# Side-chain changes in a minibinder against fucose mutarotase

Target, fucose mutarotase: MPLNGIPFIISPDLLHTLSSAGHGDEIVLADAHFPTSSVCRGGCKEIRADGCHNIPDLLDAILKLYPLDPYVPHPATVMRVVPNDPLLMSGQDPPIWQRYIEIIKKYYASDDVGHLDRFDFYDQARKSFAVVATGEVAQYGNIIIKKGIVKLES

Starting minibinder: SRRERIRRIRRKFERLARKLERSDNPEVREFARKILRQFREAERDGDIELMEHFYRDAKGQVKLEEENQ

The two are predicted to dock like this:
């Protein structure tokens, strides 16, 4: 990595993308199961990070730099578990979601994430600023993060 | 050919979607309605890769439905 202070996991292309997104723009961190190329054919920017196998580590690195939107109840949103999935029947959330909540708490005063039905998630991803395609193999690892700004107190 | 691939994927997907539409579980029926909409949008765009993705999603949901019996 060419810069001090920038986590090594953040590529130059990803860094440019994070900095270019405006207030209210959304970026998707996509697991390996997500159809990133097809989703981005409609205009969102596709960032390849196939060598990153751990979205929690990537998210932690990103949130050191990327502010979450404080004007919505859930600036971070995951994809809801489908019907009849054994995870849903067991009453347990995908384990990766707890990791996300723990990471977000380090940077933002929130103890939860938003949830979108799978197909609403696809619709929202198509409208996002960018989708970062990772090698994360966990099911239900997709997460949308909405960029905010720091409002200065007067 | 490309058109033949599209027809084959459509037929396979529609068979699965009809099975899901007949489920006793209302959440599975809603899944079927939504995935059908997504599939038809992909088909209108000629997006074979996305059509195959939704075919695999439907196939997975049918498998879950069968295992839950």
């Amino acid at each position: 990595m060419p810069l001090n202070g920038i986590p090594f996991i953040i590529s130059p292309d990803l860094l440019h993308t994070l900095s270019s997104a405006g207030h209210g723009d959304e970026i998707v961190l996509a697991d390996a199961h997500f159809p990133t190329s097809s989703v981005c054919r409609g205009g969102c920017k596709e960032i390849r990070a196939d060598g990153c196998h751990n979205i929690p580590d990537l998210l932690d690195a990103i949130l050191k730099l990327y502010p979450l939107d404080p004007y919505v109840p859930h600036p971070a949103t995951v994809m809801r578990v489908v019907p009849n999935d054994p995870l849903l029947m067991s009453g347990q959330d995908p384990p990766i979601w707890q990791r996300y909540i723990e990471i977000i708490k380090k940077y933002y005063a929130s103890d939860d994430v938003g949830h979108l039905d799978r197909f609403d998630f696809y619709d929202q991803a198509r409208k996002s600023f960018a989708v970062v395609a990772t090698g994360e193999v966990a099911q239900y690892g997709n997460i949308i993060i909405k960029k905010g700004i720091v409002k200065l107190e007067s | 050919s490309r058109r033949e691939r599209i027809r084959r994927i459509r037929r396979k997907f529609e068979r699965l979607a009809r099975k899901l539409e007949r489920s006793d579980n209302p959440e599975v029926r809603e899944f079927a309605r939504k995935i059908l909409r997504q599939f038809r949008e992909a088909e209108r765009d000629g997006d074979i890769e996305l059509m195959e993705h939704f075919y695999r999603d439907a196939k997975g949901q049918v498998k879950l439905e069968e295992e839950n019996q």

Every structure and outcome described here came from a model's prediction, not from an experiment.

## Leu64 to Asn

The first candidate changed Leu64 to Asn in the binder's third helix, and the predicted effect was neutral. Leucine had rested against the target's loop residues Asn84 and Asp85, while asparagine kept only Asn84. The Asp85 contact apparently mattered little. The starting design remained the parent, the best design so far.

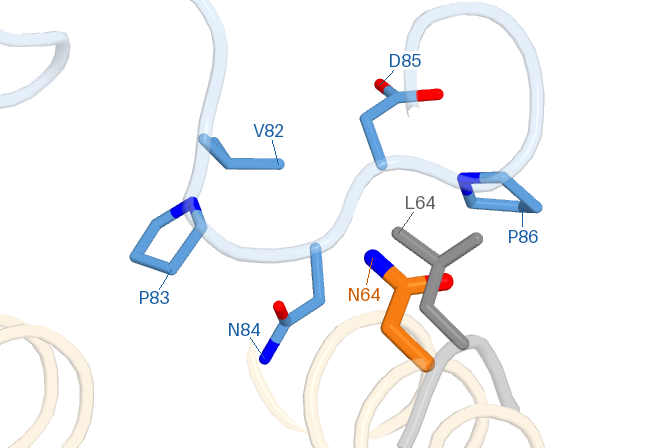
Leu64 to Asn near target Asn84 and Asp85, with the old side chain gray, the new one orange and target residues blue. In every panel, a dashed line is a polar contact in that particular model; the text follows the consensus of the predictions, so the two can differ.

## Glu49 to Ser and Asp57 to Glu

Changing Glu49 to Ser and Asp57 to Glu, both in helix 3, had a positive predicted effect. Glu49 had grazed the target's Ser38 and Arg41, and serine grazed only Ser38. Glu57 preserved aspartate's salt bridge to target Arg118 and hydrogen bond to Tyr122, and also lay against that tyrosine. Its extra methylene plausibly helped, but neither change was tested alone. Both entered the parent.

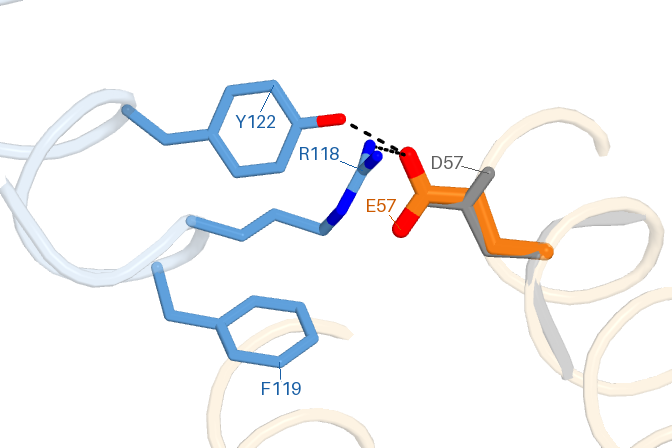
Asp57 to Glu beside target Arg118 and Tyr122.

## Glu57 to Asp and Asn68 to Ala

The predicted effect was negative when Glu57 to Asp was paired with Asn68 to Ala, near the binder's C-terminus. Aspartate still paired with target Arg118 but lost touch with Tyr122. Alanine stayed against target Asn84 without asparagine's hydrogen bonds to its side chain and backbone. Either loss could have been responsible, and the pair was dropped.

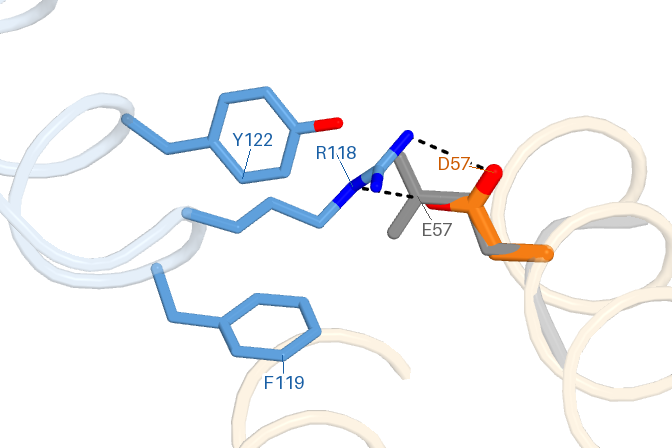
Glu57 to Asp beside target Arg118 and Tyr122.

## Glu27 to Arg

In helix 2, Glu27 to Arg had a negative predicted effect. Both side chains leaned on the target's Pro83, so the contacts did not explain why this charge reversal fared worse. The parent kept Glu27.

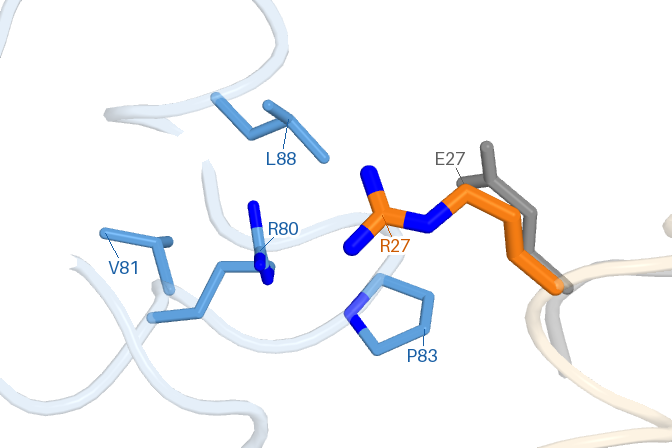
Glu27 to Arg near target Pro83.

## Glu57 to Asn

For Glu57 to Asn, the predicted effect was strongly negative. The model could no longer place the binder reliably, so the new contacts were unknown. Shorter and uncharged, asparagine could not reproduce the salt bridge to target Arg118 and may have reached Tyr122 poorly. Glu57 stayed.

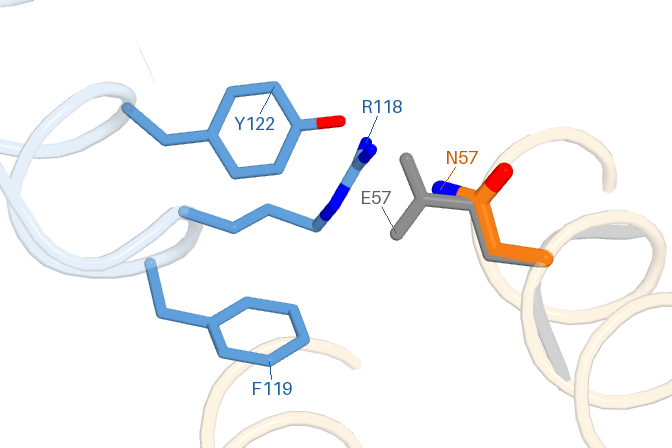
Glu57 to Asn, overlaid on the parent's pose, near target Arg118 and Tyr122.

## Lys34 to Tyr

Lys34 to Tyr, in helix 2, produced a strongly negative predicted effect. Lysine had offered its charged tip to the target's Asp117 and lain against Phe119. With tyrosine, no dependable binding mode emerged. Losing the salt bridge or accommodating a rigid ring could have caused this, and lysine was retained.

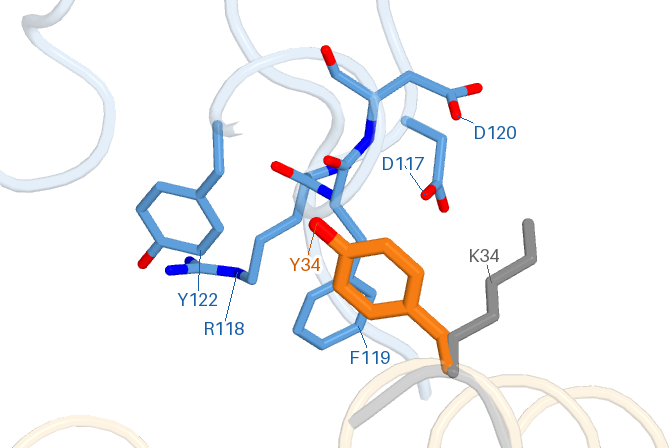
Lys34 to Tyr, superimposed on the parent's pose, near target Asp117 and Phe119.

## Leu50 to Tyr

Changing Leu50 to Tyr in helix 3 had a positive predicted effect. Leucine had covered the target's Pro35 and Ser38, and the larger ring extended this to Val39. Binder Ser49 also gained hydrogen bonds to target Ser38 and Arg41, while binder Gln38 lost its bond to Arg126. Fuller coverage of this largely nonpolar patch probably helped. The candidate became the parent.

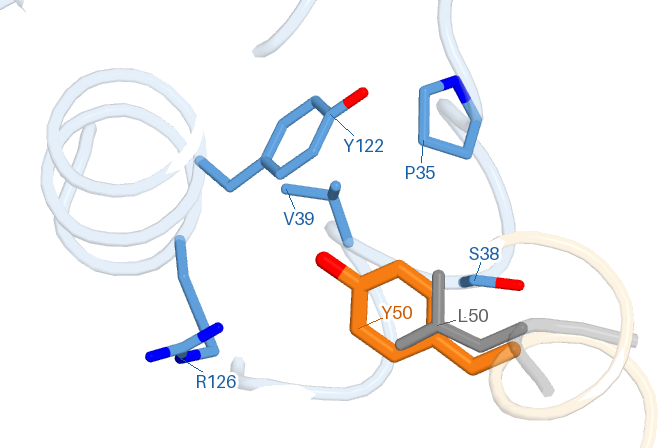
Leu50 to Tyr beside target Pro35, Ser38 and Val39.

## Gln38 to Phe

The predicted effect of Gln38 to Phe, in the binder's helix 2, was positive. Glutamine had touched target Phe119 and hydrogen-bonded to its backbone and to Asp123. Phenylalanine gave up those bonds and nestled against Phe119, Tyr122 and Asp123, suggesting that burying the target's aromatic surface was worth more.

Other contacts shifted too. Binder Asp47 replaced Ser49 as the hydrogen-bond partner of target Ser38, and binder Glu41 no longer sat near the like-charged Asp123. Phe38 was carried forward.

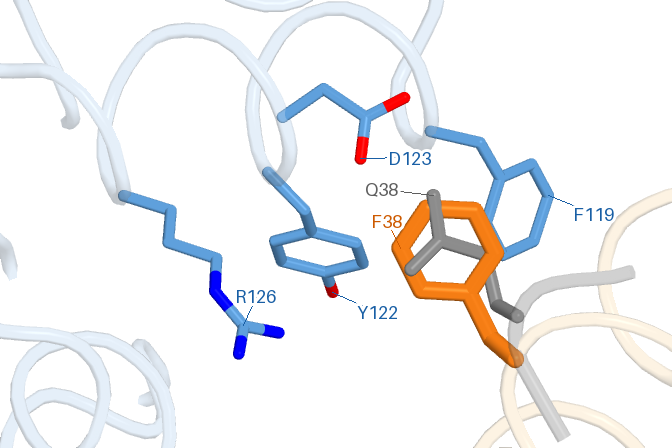
Gln38 to Phe among target Phe119, Tyr122 and Asp123.

## Phe38 to Tyr

With Phe38 to Tyr, the predicted effect was negative. The added hydroxyl brought back hydrogen bonding to target Asp123 and the Phe119 backbone, but the ring lost contact with Tyr122. As with glutamine, polar bonds seemed a poor substitute for that aromatic contact. Phe38 remained.

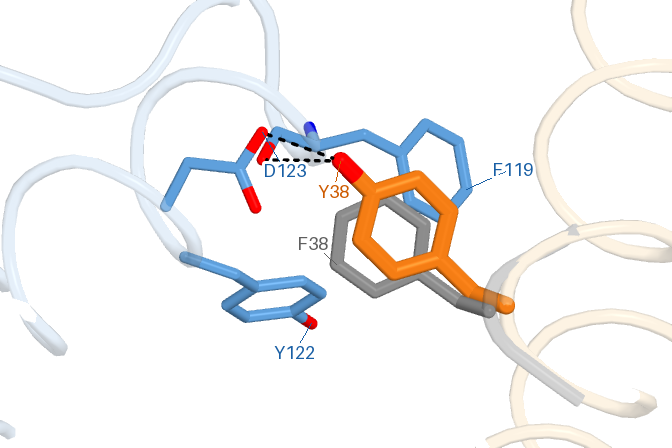
Phe38 to Tyr among target Phe119, Tyr122 and Asp123.

## Ser49 to Asp

Ser49 to Asp had essentially no predicted effect. Either residue only brushed the target's Ser38, consistent with a tolerant position at the edge of the interface. The parent kept serine.

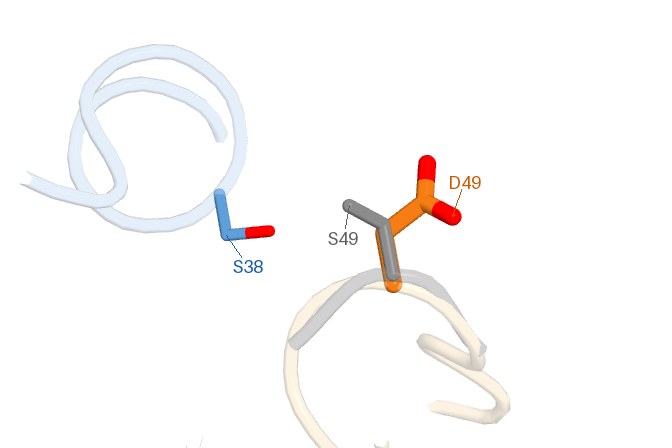
Ser49 to Asp near target Ser38.

## Phe38 to Ile and Glu57 to Tyr

Together, Phe38 to Ile and Glu57 to Tyr had a strongly negative predicted effect. The binder's placement became uncertain. Both original residues had contacted target Tyr122, and this candidate removed the ring of one and the charge of the other. Their shares could not be separated, and neither change was kept.

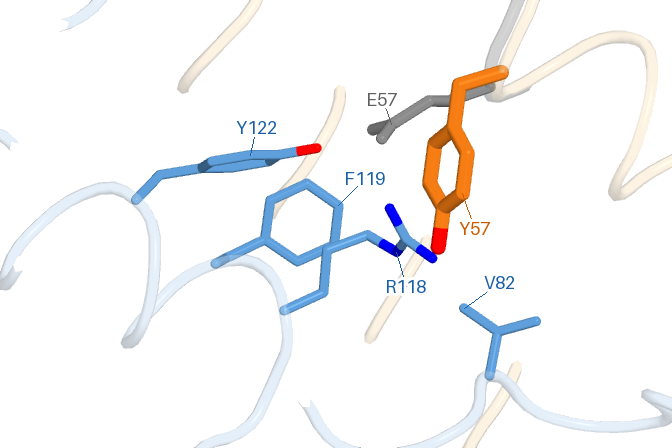
Glu57 to Tyr, overlaid on the parent's pose, near target Arg118 and Tyr122.

## Ala32 to Gly and Lys34 to Arg

Ala32 to Gly with Lys34 to Arg, both in helix 2, gave a negative predicted effect. Position 32 had no consistent target contact before or after. Arginine preserved lysine's contacts with target Asp117 and Phe119 and added a salt bridge to Asp120, but binder Phe54 lost contact with Phe119. Glycine may have loosened the helix, or arginine may have disturbed the fit. The parent stood.

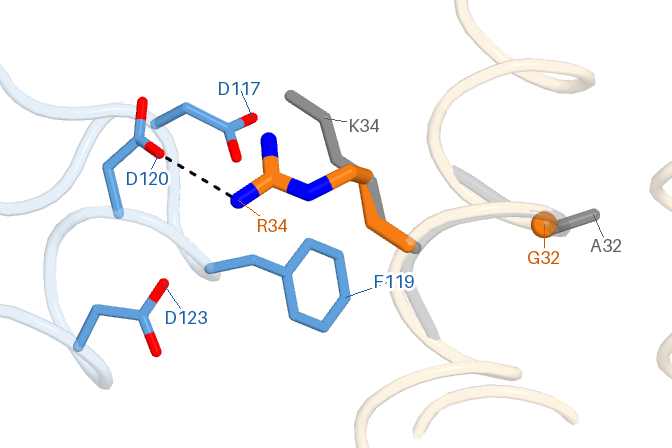
Lys34 to Arg and Ala32 to Gly, with target Asp117, Phe119 and Asp120.

## Glu57 to Val

The predicted effect of Glu57 to Val was negative. Valine still touched target Arg118, but the salt bridge and all contact with Tyr122 disappeared, pointing to the value of glutamate's reach and charge. Valine was equally uncharged as asparagine yet retained a binding mode, so lost charge alone probably did not explain that earlier result. Glu57 was kept.

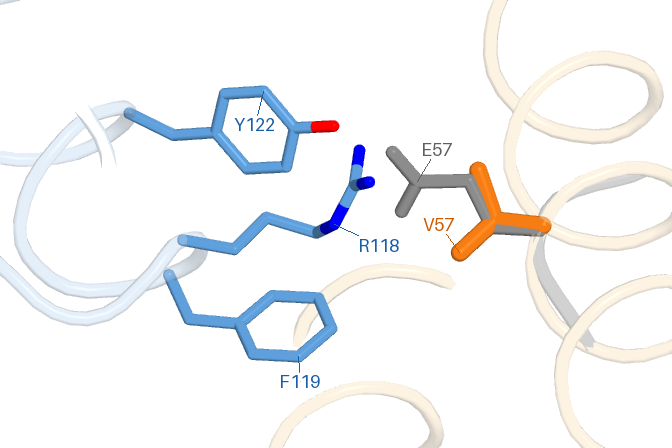
Glu57 to Val beside target Arg118 and Tyr122.

## Asn25 to Thr and His53 to Lys

Combining Asn25 to Thr, in a loop, with His53 to Lys, in helix 3, had a strongly negative predicted effect. No reliable complex was obtained. Asn25 had only skimmed target Asn84, whereas His53 had rested on Pro35 and hydrogen-bonded to Tyr122. That made the histidine the likelier loss, though it was not tested separately. Both changes were discarded.

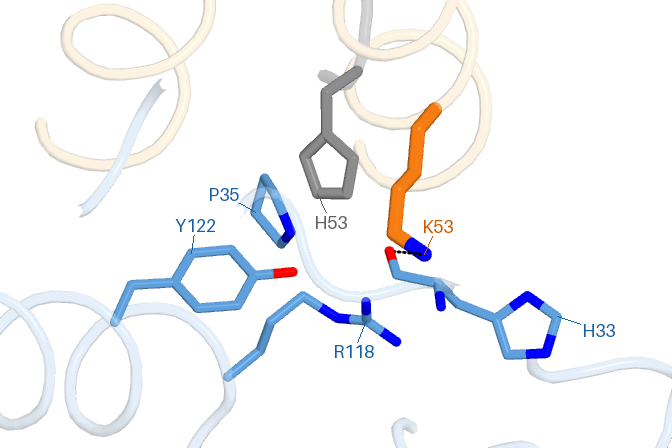
His53 to Lys near target Pro35 and Tyr122.

## Glu57 to Trp

Glu57 to Trp had a strongly negative predicted effect. The model found no convincing placement for the binder. The bulky indole could not form a salt bridge with target Arg118 and may have crowded the space beside Tyr122. The parent was unchanged.

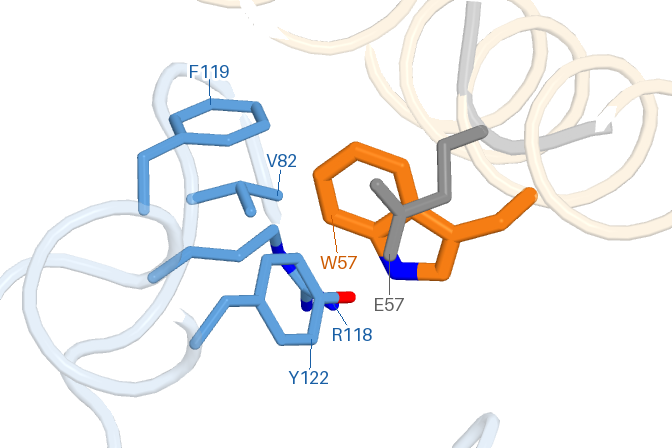
Glu57 to Trp, superimposed on the parent's pose, near target Arg118 and Tyr122.

## Phe31 to Gln and Tyr50 to Phe

For Phe31 to Gln in helix 2 with Tyr50 to Phe, the predicted effect was strongly negative. Gln31 kept target Phe119 but lost Val82, while Phe50 kept Pro35 and Ser38 but lost Val39. Binder Gln61 also let go of Val82 and the Pro83 backbone, and Glu57 no longer lay against Tyr122. New contacts with target Arg126 and Pro86 evidently did not compensate. Neither change could be singled out, and neither was adopted.

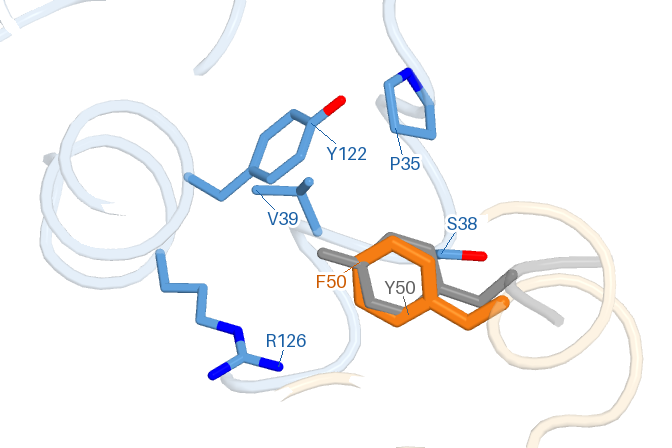
Tyr50 to Phe beside target Pro35, Ser38 and Val39.

## Val28 to Tyr and Asp45 to Ser

Val28 to Tyr and Asp45 to Ser, both in helix 2, had a strongly negative predicted effect. The binding mode became unclear. Val28 had been only marginally in contact with target Pro83 and Asn84, and Asp45 with Arg41, so the contacts offered little explanation. Tyrosine may simply have been too large. The pair was set aside.

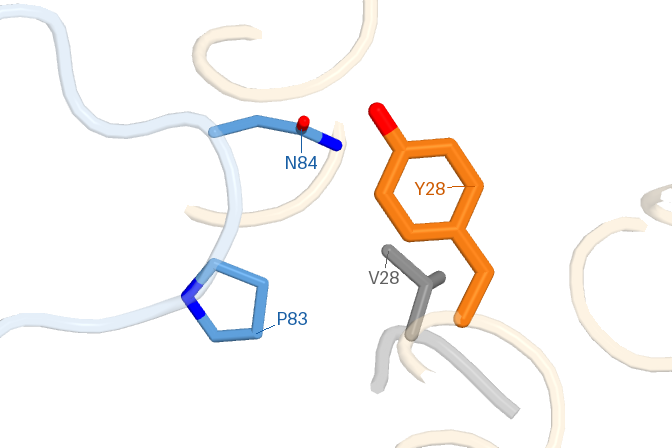
Val28 to Tyr, overlaid on the parent's pose, near target Pro83 and Asn84.

## The best design and what the target favors

The best design was the candidate that introduced Phe38. It carried Glu49 to Ser, Asp57 to Glu, Leu50 to Tyr and Gln38 to Phe. Its predicted improvement over the start was large, and its interface was modelled with confidence.

Final sequence: SRRERIRRIRRKFERLARKLERSDNPEVREFARKILRFFREAERDGDISYMEHFYREAKGQVKLEEENQ

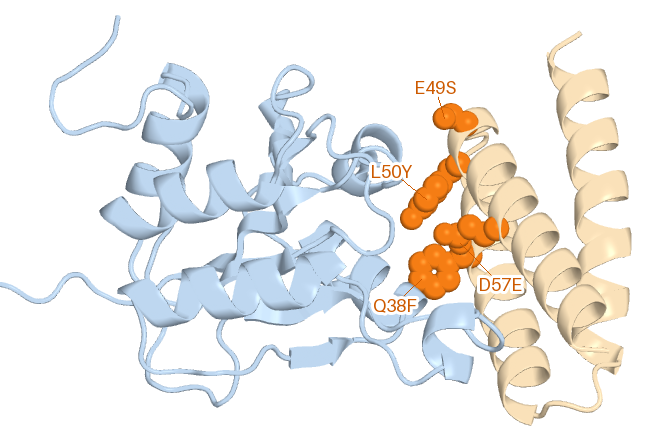
The final complex, with the target pale blue, the binder pale orange and side chains that differ from the start as orange spheres.

The predictions favored nonpolar coverage of the target's Phe119 and Tyr122, supplied by binder Phe31, Ile35, Phe38 and Phe54. At binder position 38, phenylalanine beat both hydrogen-bonding alternatives. At position 50, tyrosine was preferred to leucine, spanning target Pro35, Ser38 and Val39.

Around these patches, the predictions favored well-placed polar groups. Binder Glu57, linking target Arg118 and Tyr122, outperformed every single replacement tried. Binder Lys34 paired with target Asp117, and His53 bonded to Tyr122, although histidine's importance was not isolated. Binder Arg37, Asp47, Gln61 and Glu65 made further polar contacts but were never varied. Positions 49 and 64 tolerated aspartate and asparagine, respectively.

The predictions argued against uncharged residues at binder position 57, tyrosine at 34 or 38, and arginine at 27. Added hydrogen bonds or salt bridges did not pay off in candidates that also gave up contact with the target's aromatic rings.